Shaping a nanobody against a DUF2249 protein

The surface this nanobody covers on its target, a DUF2249 domain-containing protein from Burkholderiales, is made mostly of a helix and a beta strand. The helix displays charged and polar side chains around a leucine, while the strand offers backbone hydrogen-bonding groups, several hydrophobic side chains and a glutamate.

Target sequence: MAPKERRSLVFGKFDQLGVNATMELINDQDPVTLRSQFELEKPNLFSWETLESGPEVWRVAVTKLKTKHGAGHCCGACGG

Starting nanobody: QVQLQESGGGLVQAGGSLRLSCAASRSLDDDYSLNWYRQPPGMQRELVATIRRGGRTNYADSVKGRFTISRDRARNTVYLQMNSLKPEDTGVYYCNALERIPRVGLGISYWGQGTQVTVSS

A model of the two together, with the target as the first chain:
């Protein structure tokens, strides 16, 4: 229940970030699932840096490297 | 989109003062705690000052009585007034906004790029 809602909330917040902006996730458990979801859904769009790794608090810096729009979806027919 | 931009850093002699500013790209509600951190050369980033909902403030012991955090809601800006500066206050100063979301047990925070403060003896 909470993992699905957490994913949607985190991805929403990430989508609101500007390029080169960083958000920090602070969690009471290792966010391994969230990292896997970012790698699957947003390849090459983010960086992931663990700042604190438990046992009571996990803190992770997530930086937006580029937008999906700016990821080069101009396949010779790119209209702005 | 939430972006934080620090300014006001520079070179200052010991005993001097600086005022740092942190402009937010959109309104920051009372639901955010707003923070200043600093990273001295070769050291880990450390919390310097916090301003929370209701205007409550907290400071690191090393800066109490010398530094003051404040906010201007109309300008979406957070300030750090630094008085009686010492060489040990030298470092990169970062603005930070923290949103807690208790419903999912999660905190999310946003960082600025930092502004250099150098205090010469």
């Amino acid at each position: 229940m909470a993992p699905k809602e957490r994913r949607s909330l985190v991805f929403g917040k990430f989508d609101q970030l500007g390029v080169n902006a960083t958000m920090e996730l602070i969690n009471d458990q290792d966010p391994v699932t969230l990292r896997s979801q970012f790698e699957l859904e947003k390849p090459n769009l983010f960086s992931w840096e663990t700042l604190e790794s438990g046992p009571e608090v996990w803190r992770v810096a997530v930086t937006k490297l580029k937008t999906k729009h700016g990821a080069g979806h101009c396949c010779g027919a790119c209209g702005g | 989109q939430v972006q934080l931009q620090e300014s006001g850093g520079g070179l200052v002699q010991a005993g001097g003062s600086l005022r740092l500013s942190c402009a937010a790209s959109r309104s920051l509600d009372d639901d955010y705690s707003l923070n200043w951190y600093r990273q001295p050369p070769g050291m880990q980033r450390e919390l310097v000052a916090t301003i929370r909902r209701g205007g409550r403030t907290n400071y690191a012991d090393s800066v109490k009585g010398r530094f003051t955090i404040s906010r201007d809601r109309a300008r979406n800006t957070v300030y750090l007034q630094m008085n009686s500066l010492k060489p040990e206050d030298t470092g990169v100063y970062y603005c930070n906004a923290l949103e807690r979301i208790p419903r999912v047990g999660l905190g999310i925070s946003y960082w600025g790029q930092g502004t250099q403060v150098t205090v010469s003896s």

All structures here are modelled, and every verdict on binding is predicted from a computed interface score, not measured. Residues are numbered sequentially along each chain, without an antibody scheme.

At the start, the binder's CDR3 pairs with the strand, the backbones of G107 and S109 bonding to target I26 and E24. On the helix, binder I101 rests against target L9, while binder E99 and R103 form salt bridges with target K13 and E5. Mutations are always in the binder, and each variant is compared with its parent, the best design so far.

What does G107L/S109A do to the starting design?

Prediction: The modelled interface improves, and this variant becomes the parent. Both CDR3 positions keep their backbone bonds. L107 adds side-chain packing against target I26, while A109 gives up the serine's additional hydrogen bond to target E24. Binder R103 and V104 also gain contact with the helix. The new hydrophobic pairing is a plausible cause, though neither mutation is tested alone.

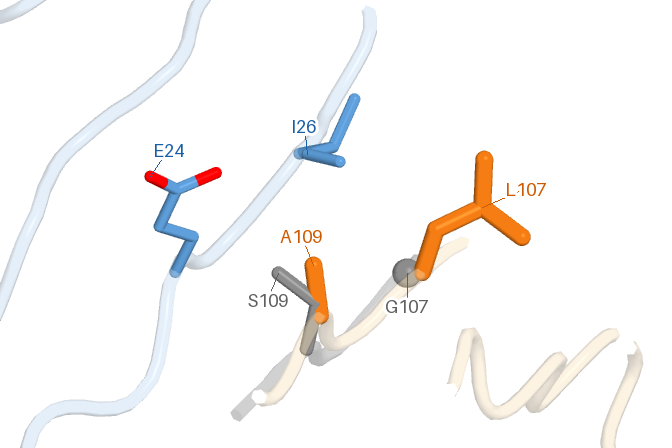
G107L/S109A beside target E24 and I26, with old side chains gray, new ones orange and target residues blue. These views use one predicted model apiece and draw its polar contacts as dashes; the description keeps to bonds found in a majority of the models.

How does I108L, between those two positions, fare?

Prediction: It scores below the parent. I108 lies against target K13, M23 and L25, spanning helix and strand, whereas the leucine cannot be placed reliably. The two residues are the same size, so the strand-favoring beta branch of isoleucine may be what matters.

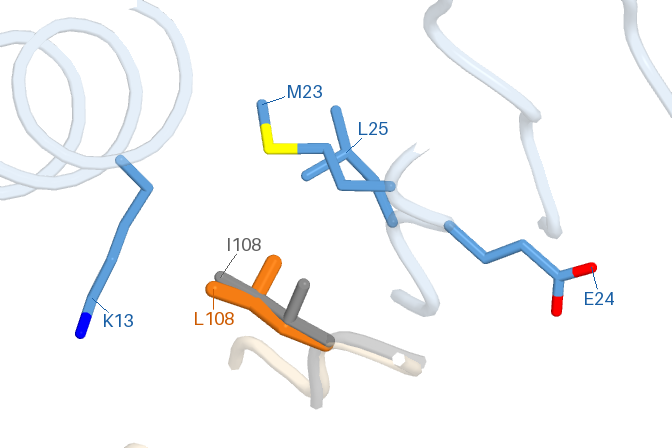
I108L with target K13, M23, E24 and L25.

What follows from E99Y/L107P, both in CDR3?

Prediction: Predicted affinity falls sharply. In the parent, E99 pairs with target K13 and L107 bonds to target I26; the positions of both replacements are uncertain. Tyrosine removes a charge, and proline lacks the amide hydrogen used in strand pairing. A disrupted strand is a reasonable inference, but the two effects are not separated.

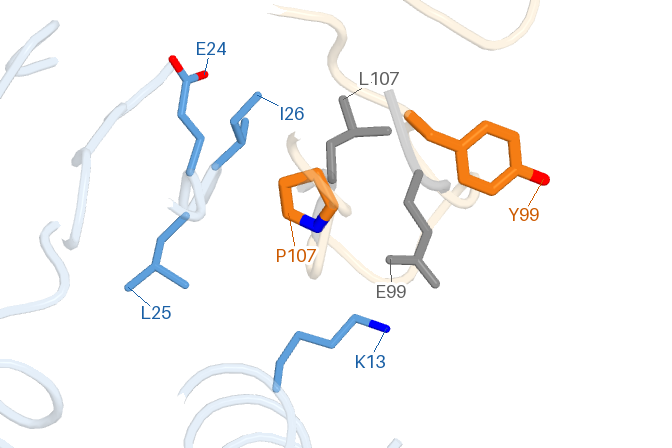
E99Y/L107P with target K13, E24, L25 and I26.

Where does N58D/L107G stand against the parent?

Prediction: It is inferior by the score. Position 58, in CDR2, has no lasting contact with the target in either form. G107 retains the backbone bond to target I26 but loses the packing there, and binder L106 loses contact with target N27. This suggests that the leucine side chain is useful, although N58D could also contribute.

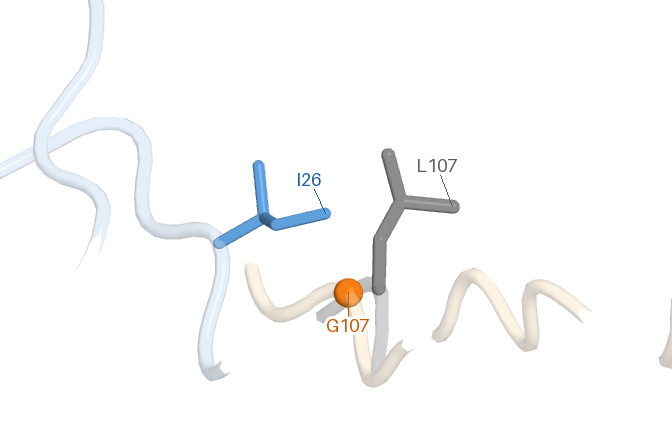
L107G with target I26.

What happens with the adjacent mutations L107Y/I108V?

Prediction: The variant underperforms in silico. Y107 bonds to and lies against target I26 just as leucine does. The shorter V108 keeps target M23 but no longer reaches K13 or L25, and binder R103 and V104 lose their packing against target E5. Either the bulkier ring or the smaller valine could be responsible.

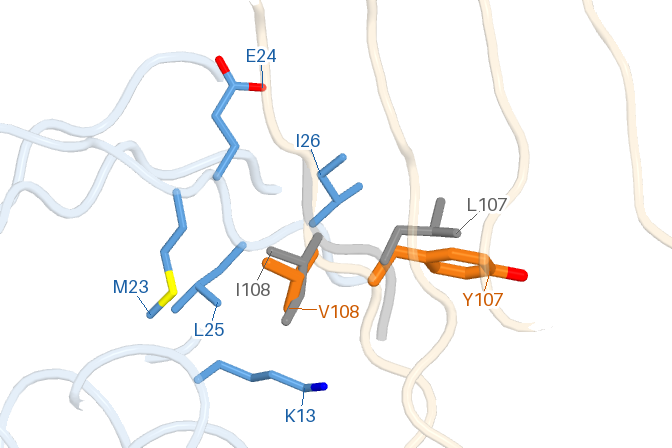
L107Y/I108V with target K13, M23, L25 and I26.

How does the interface respond to I101Y in CDR3?

Prediction: Predicted affinity rises, and Y101 is carried forward. Isoleucine packs only against target L9. Tyrosine keeps that contact, leans on target K13 and hydrogen-bonds to it, although binder L106 parts from target N27. A broad ring probably suits the nonpolar surface formed by the leucine and the lysine's hydrocarbon stem.

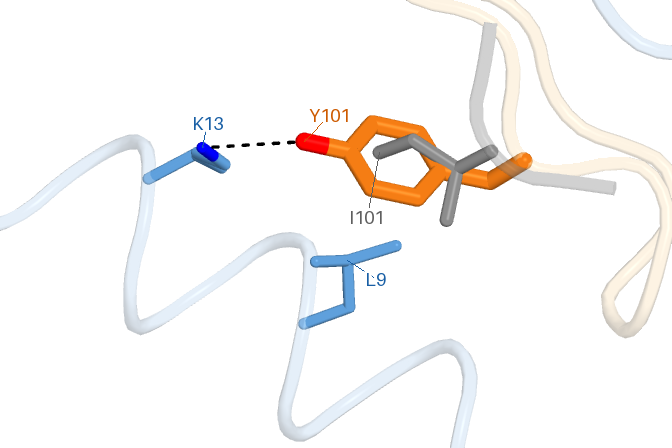
I101Y with target L9 and K13.

What is the effect of Y101E/L107F?

Prediction: The modelled interface deteriorates. E101 still meets target L9 and forms a salt bridge with target K13, but the ring's packing on that lysine is gone. F107 preserves the contacts with target I26, while binder L106 shifts from target L25 to R6 and N27. A charge pair may be a poor substitute for the ring at 101, or an aromatic residue may be less suitable at 107.

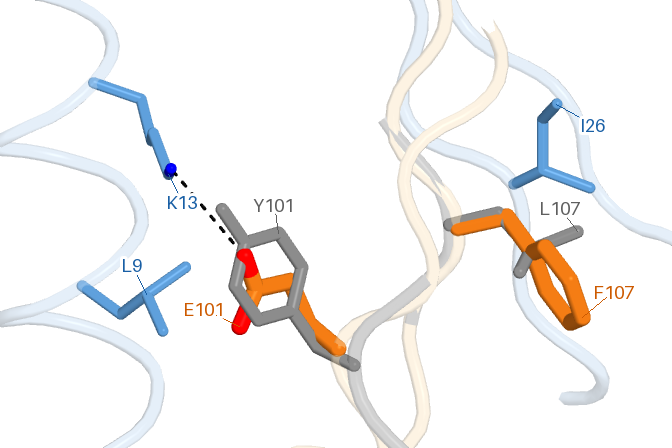
Y101E/L107F with target L9, K13 and I26.

How does D30G/G105K compare with the parent?

Prediction: It scores far above the parent and takes its place. Position 30, in CDR1, makes no consistent target contact before or after. In CDR3, G105 only grazes target I26, N27 and D28, and K105 does the same while also brushing target R6. These contacts do not explain so large a gain. Altered loop flexibility or net charge might, but neither mutation can be credited alone.

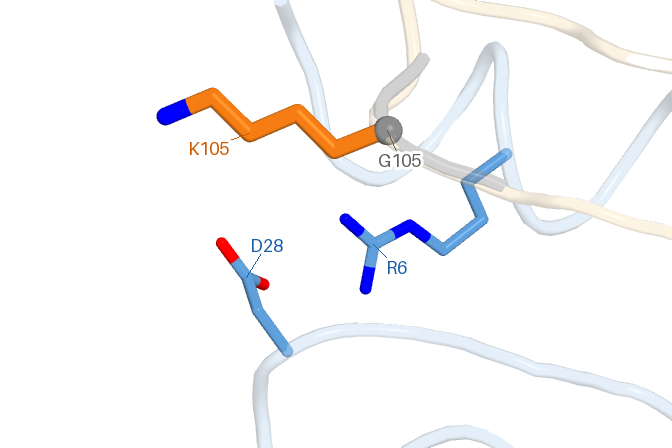
G105K with target R6 and D28.

What does Y101F, which removes the ring's hydroxyl, do?

Prediction: The score is essentially unchanged, so the parent keeps tyrosine. F101 loses the hydrogen bond to target K13 yet still packs against it and target L9, and binder Q1 gains a backbone bond to target Q16. The ring appears to matter more than its hydroxyl.

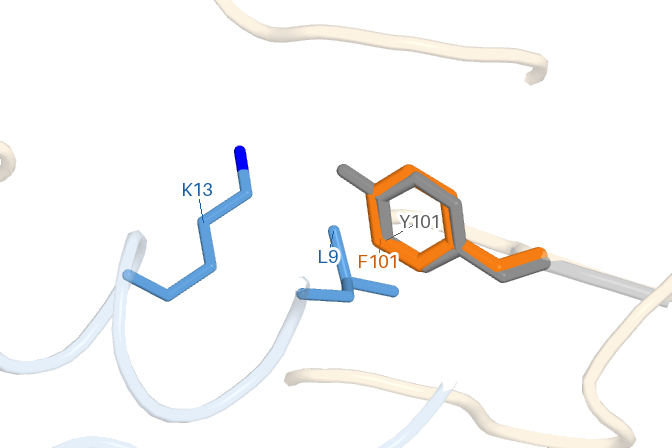
Y101F with target L9 and K13.

How does V104I, in CDR3, perform?

Prediction: It scores level with the parent and is not retained. Like valine, isoleucine sits against target E5 and R6 and makes a backbone hydrogen bond to the latter. It also reaches target L9, with no evident benefit, so valine seems large enough.

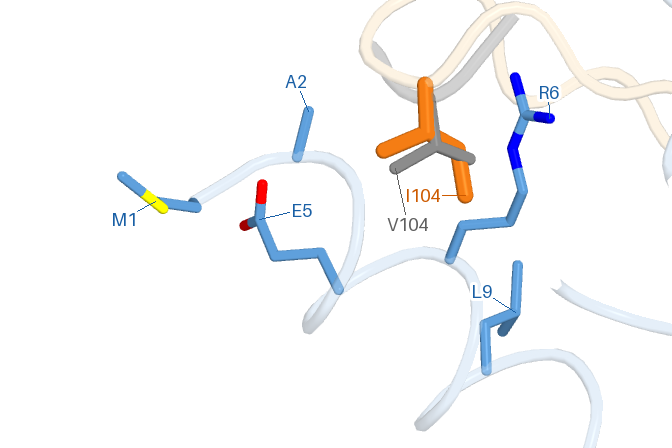
V104I with target E5, R6 and L9.

What comes of D29H/R103V?

Prediction: Predicted affinity holds about steady, and the parent stays. In CDR1, the salt bridge from D29 to target K13 gives way to a glancing histidine contact. In CDR3, R103 has no stable partner in this parent, and valine merely skims target E5. Binder Q1 and I108 gain packing on target G18 and L9, respectively. The salt bridge is apparently either minor or compensated.

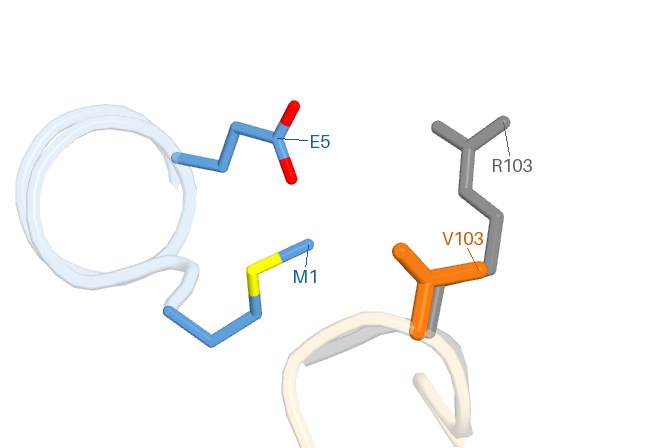
R103V with target M1 and E5.

Where does V104D/Y110G land?

Prediction: It is far inferior by the score. D104 keeps the backbone bond to target R6, but loses valine's packing and sets a negative charge beside target E5. Further along CDR3, G110 loses the ring that rested on target M23 and only brushes target T22. The bridge from binder D29 to target K13 also disappears. Charge repulsion and lost hydrophobic contact are both likely costs, in unknown shares.

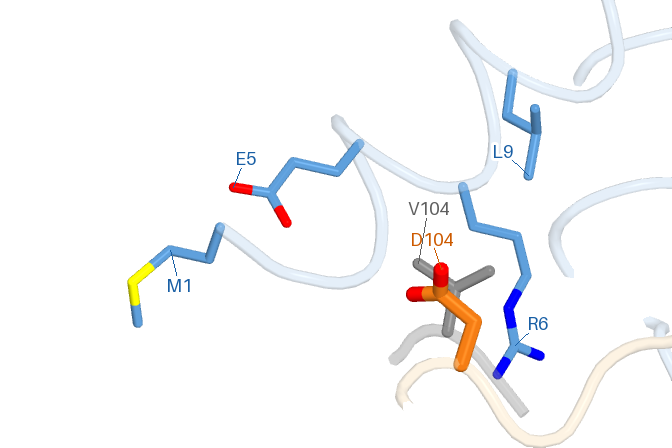
V104D with target E5, R6 and L9.

What does I108V do by itself?

Prediction: It performs about like the parent in silico, and isoleucine stays. V108 loses target K13 but holds M23 and L25, while binder Q1 picks up target G18. Tolerance of valine but not leucine fits a preference for beta branching. It also casts suspicion on the tyrosine in L107Y/I108V, though that variant has a different parent.

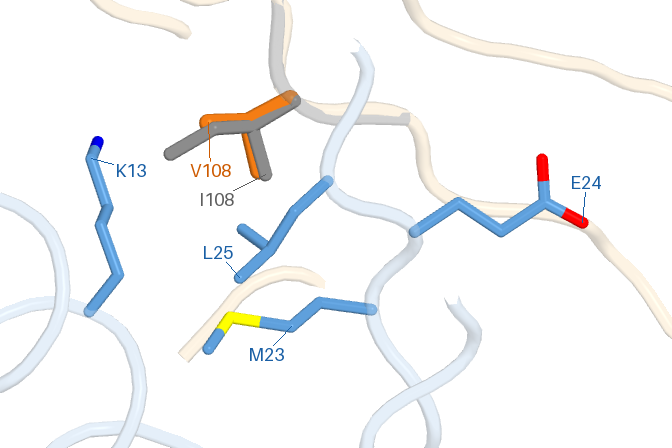
I108V with target K13, M23, E24 and L25.

How does R103V/L107M fare?

Prediction: The modelled interface neither improves nor deteriorates appreciably, leaving the parent in place. M107 reproduces leucine's backbone bond and packing with target I26. V103 replaces an unengaged arginine and makes only faint contact with target M1, and binder Q1 settles against target Q16. Another flexible, nonaromatic hydrophobe seems acceptable at 107.

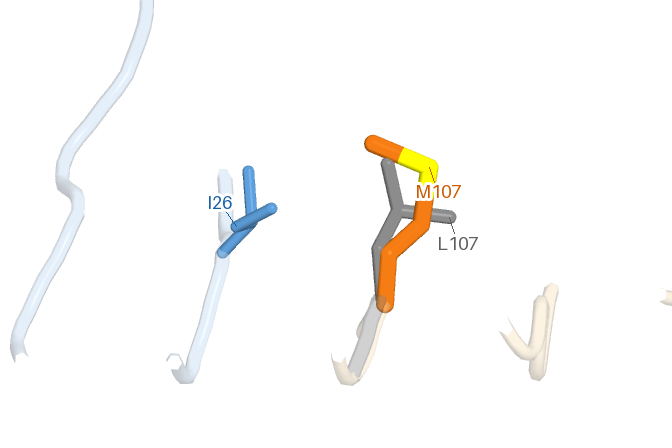
L107M with target I26.

What is the result of Y101F/Y110F?

Prediction: The variant roughly ties with the parent and is not adopted. F101 keeps target L9 but here loses both its packing and its hydrogen bond with target K13. F110 keeps target M23 and adds L17, and binder I108 gains target L9. Neither hydroxyl looks essential, although the new packing may offset some loss.

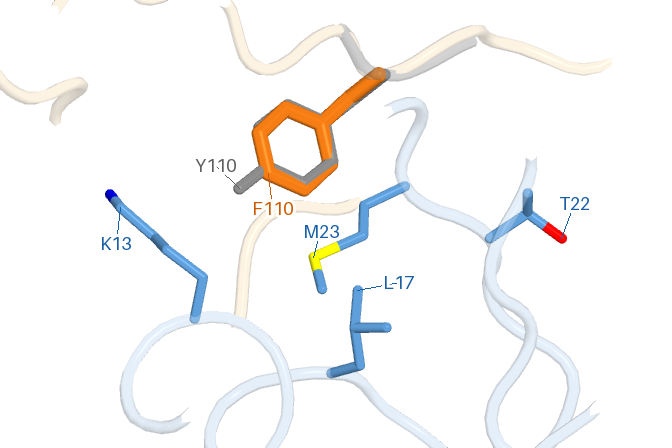
Y110F with target K13, L17, T22 and M23.

What happens with E99L in CDR3?

Prediction: Predicted affinity is about the same, and the parent is kept. Leucine makes only marginal contact with target K13, where glutamate forms a salt bridge. Binder D29 loses its bridge to that lysine too, while binder Q1 gains packing on target Q16. These charge pairs seem to add little, perhaps because water competes well for them.

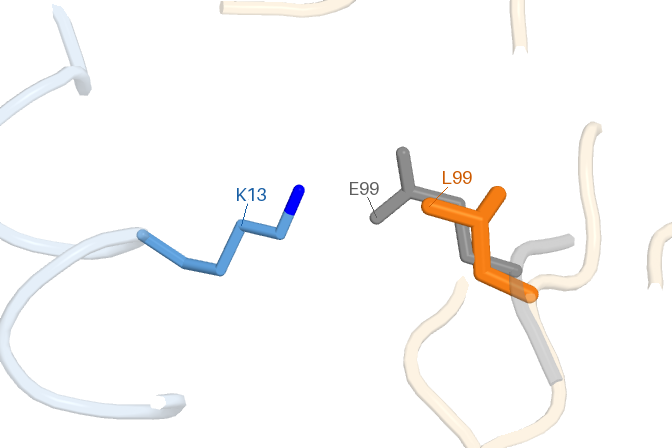
E99L with target K13.

The best design overall carries D30G/I101Y/G105K/L107 in place of the starting residues, together with S109A, and comes from three steps: G107L/S109A, I101Y and D30G/G105K. It scores far above the start, and its interface is modelled with confidence.

Final sequence: QVQLQESGGGLVQAGGSLRLSCAASRSLDGDYSLNWYRQPPGMQRELVATIRRGGRTNYADSVKGRFTISRDRARNTVYLQMNSLKPEDTGVYYCNALERYPRVKLLIAYWGQGTQVTVSS

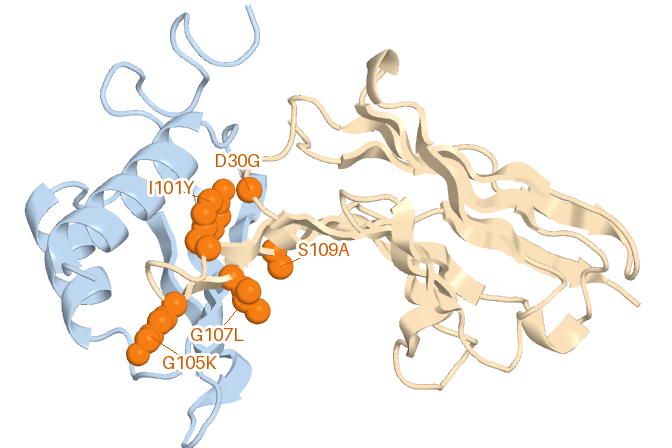
The whole final complex, with the target pale blue, the binder pale orange and the side chains that differ from the start as orange spheres.

The predictions favor a binder whose CDR3 pairs with the target strand, through backbone bonds from binder 107 and 109 to target I26 and E24, and surrounds that pairing with hydrophobic contacts. Leucine or methionine suits 107, against target I26. Isoleucine or valine suits 108, over target M23 and L25, and alanine suffices at 109. Tyrosine or phenylalanine serves both at 110, on target M23, and at 101, by target L9 and K13. Valine or isoleucine fits 104, against target E5 and R6. Binder G30 and K105 are favored as a pair, for reasons the contacts leave open, whereas the salt bridges to target K13 appear replaceable.

The predictions disfavor leucine at binder position 108. On the less direct evidence of paired mutations, they also argue against proline, glycine or an aromatic ring at 107, an acidic side chain at 101 or 104, and removing the ring at 110.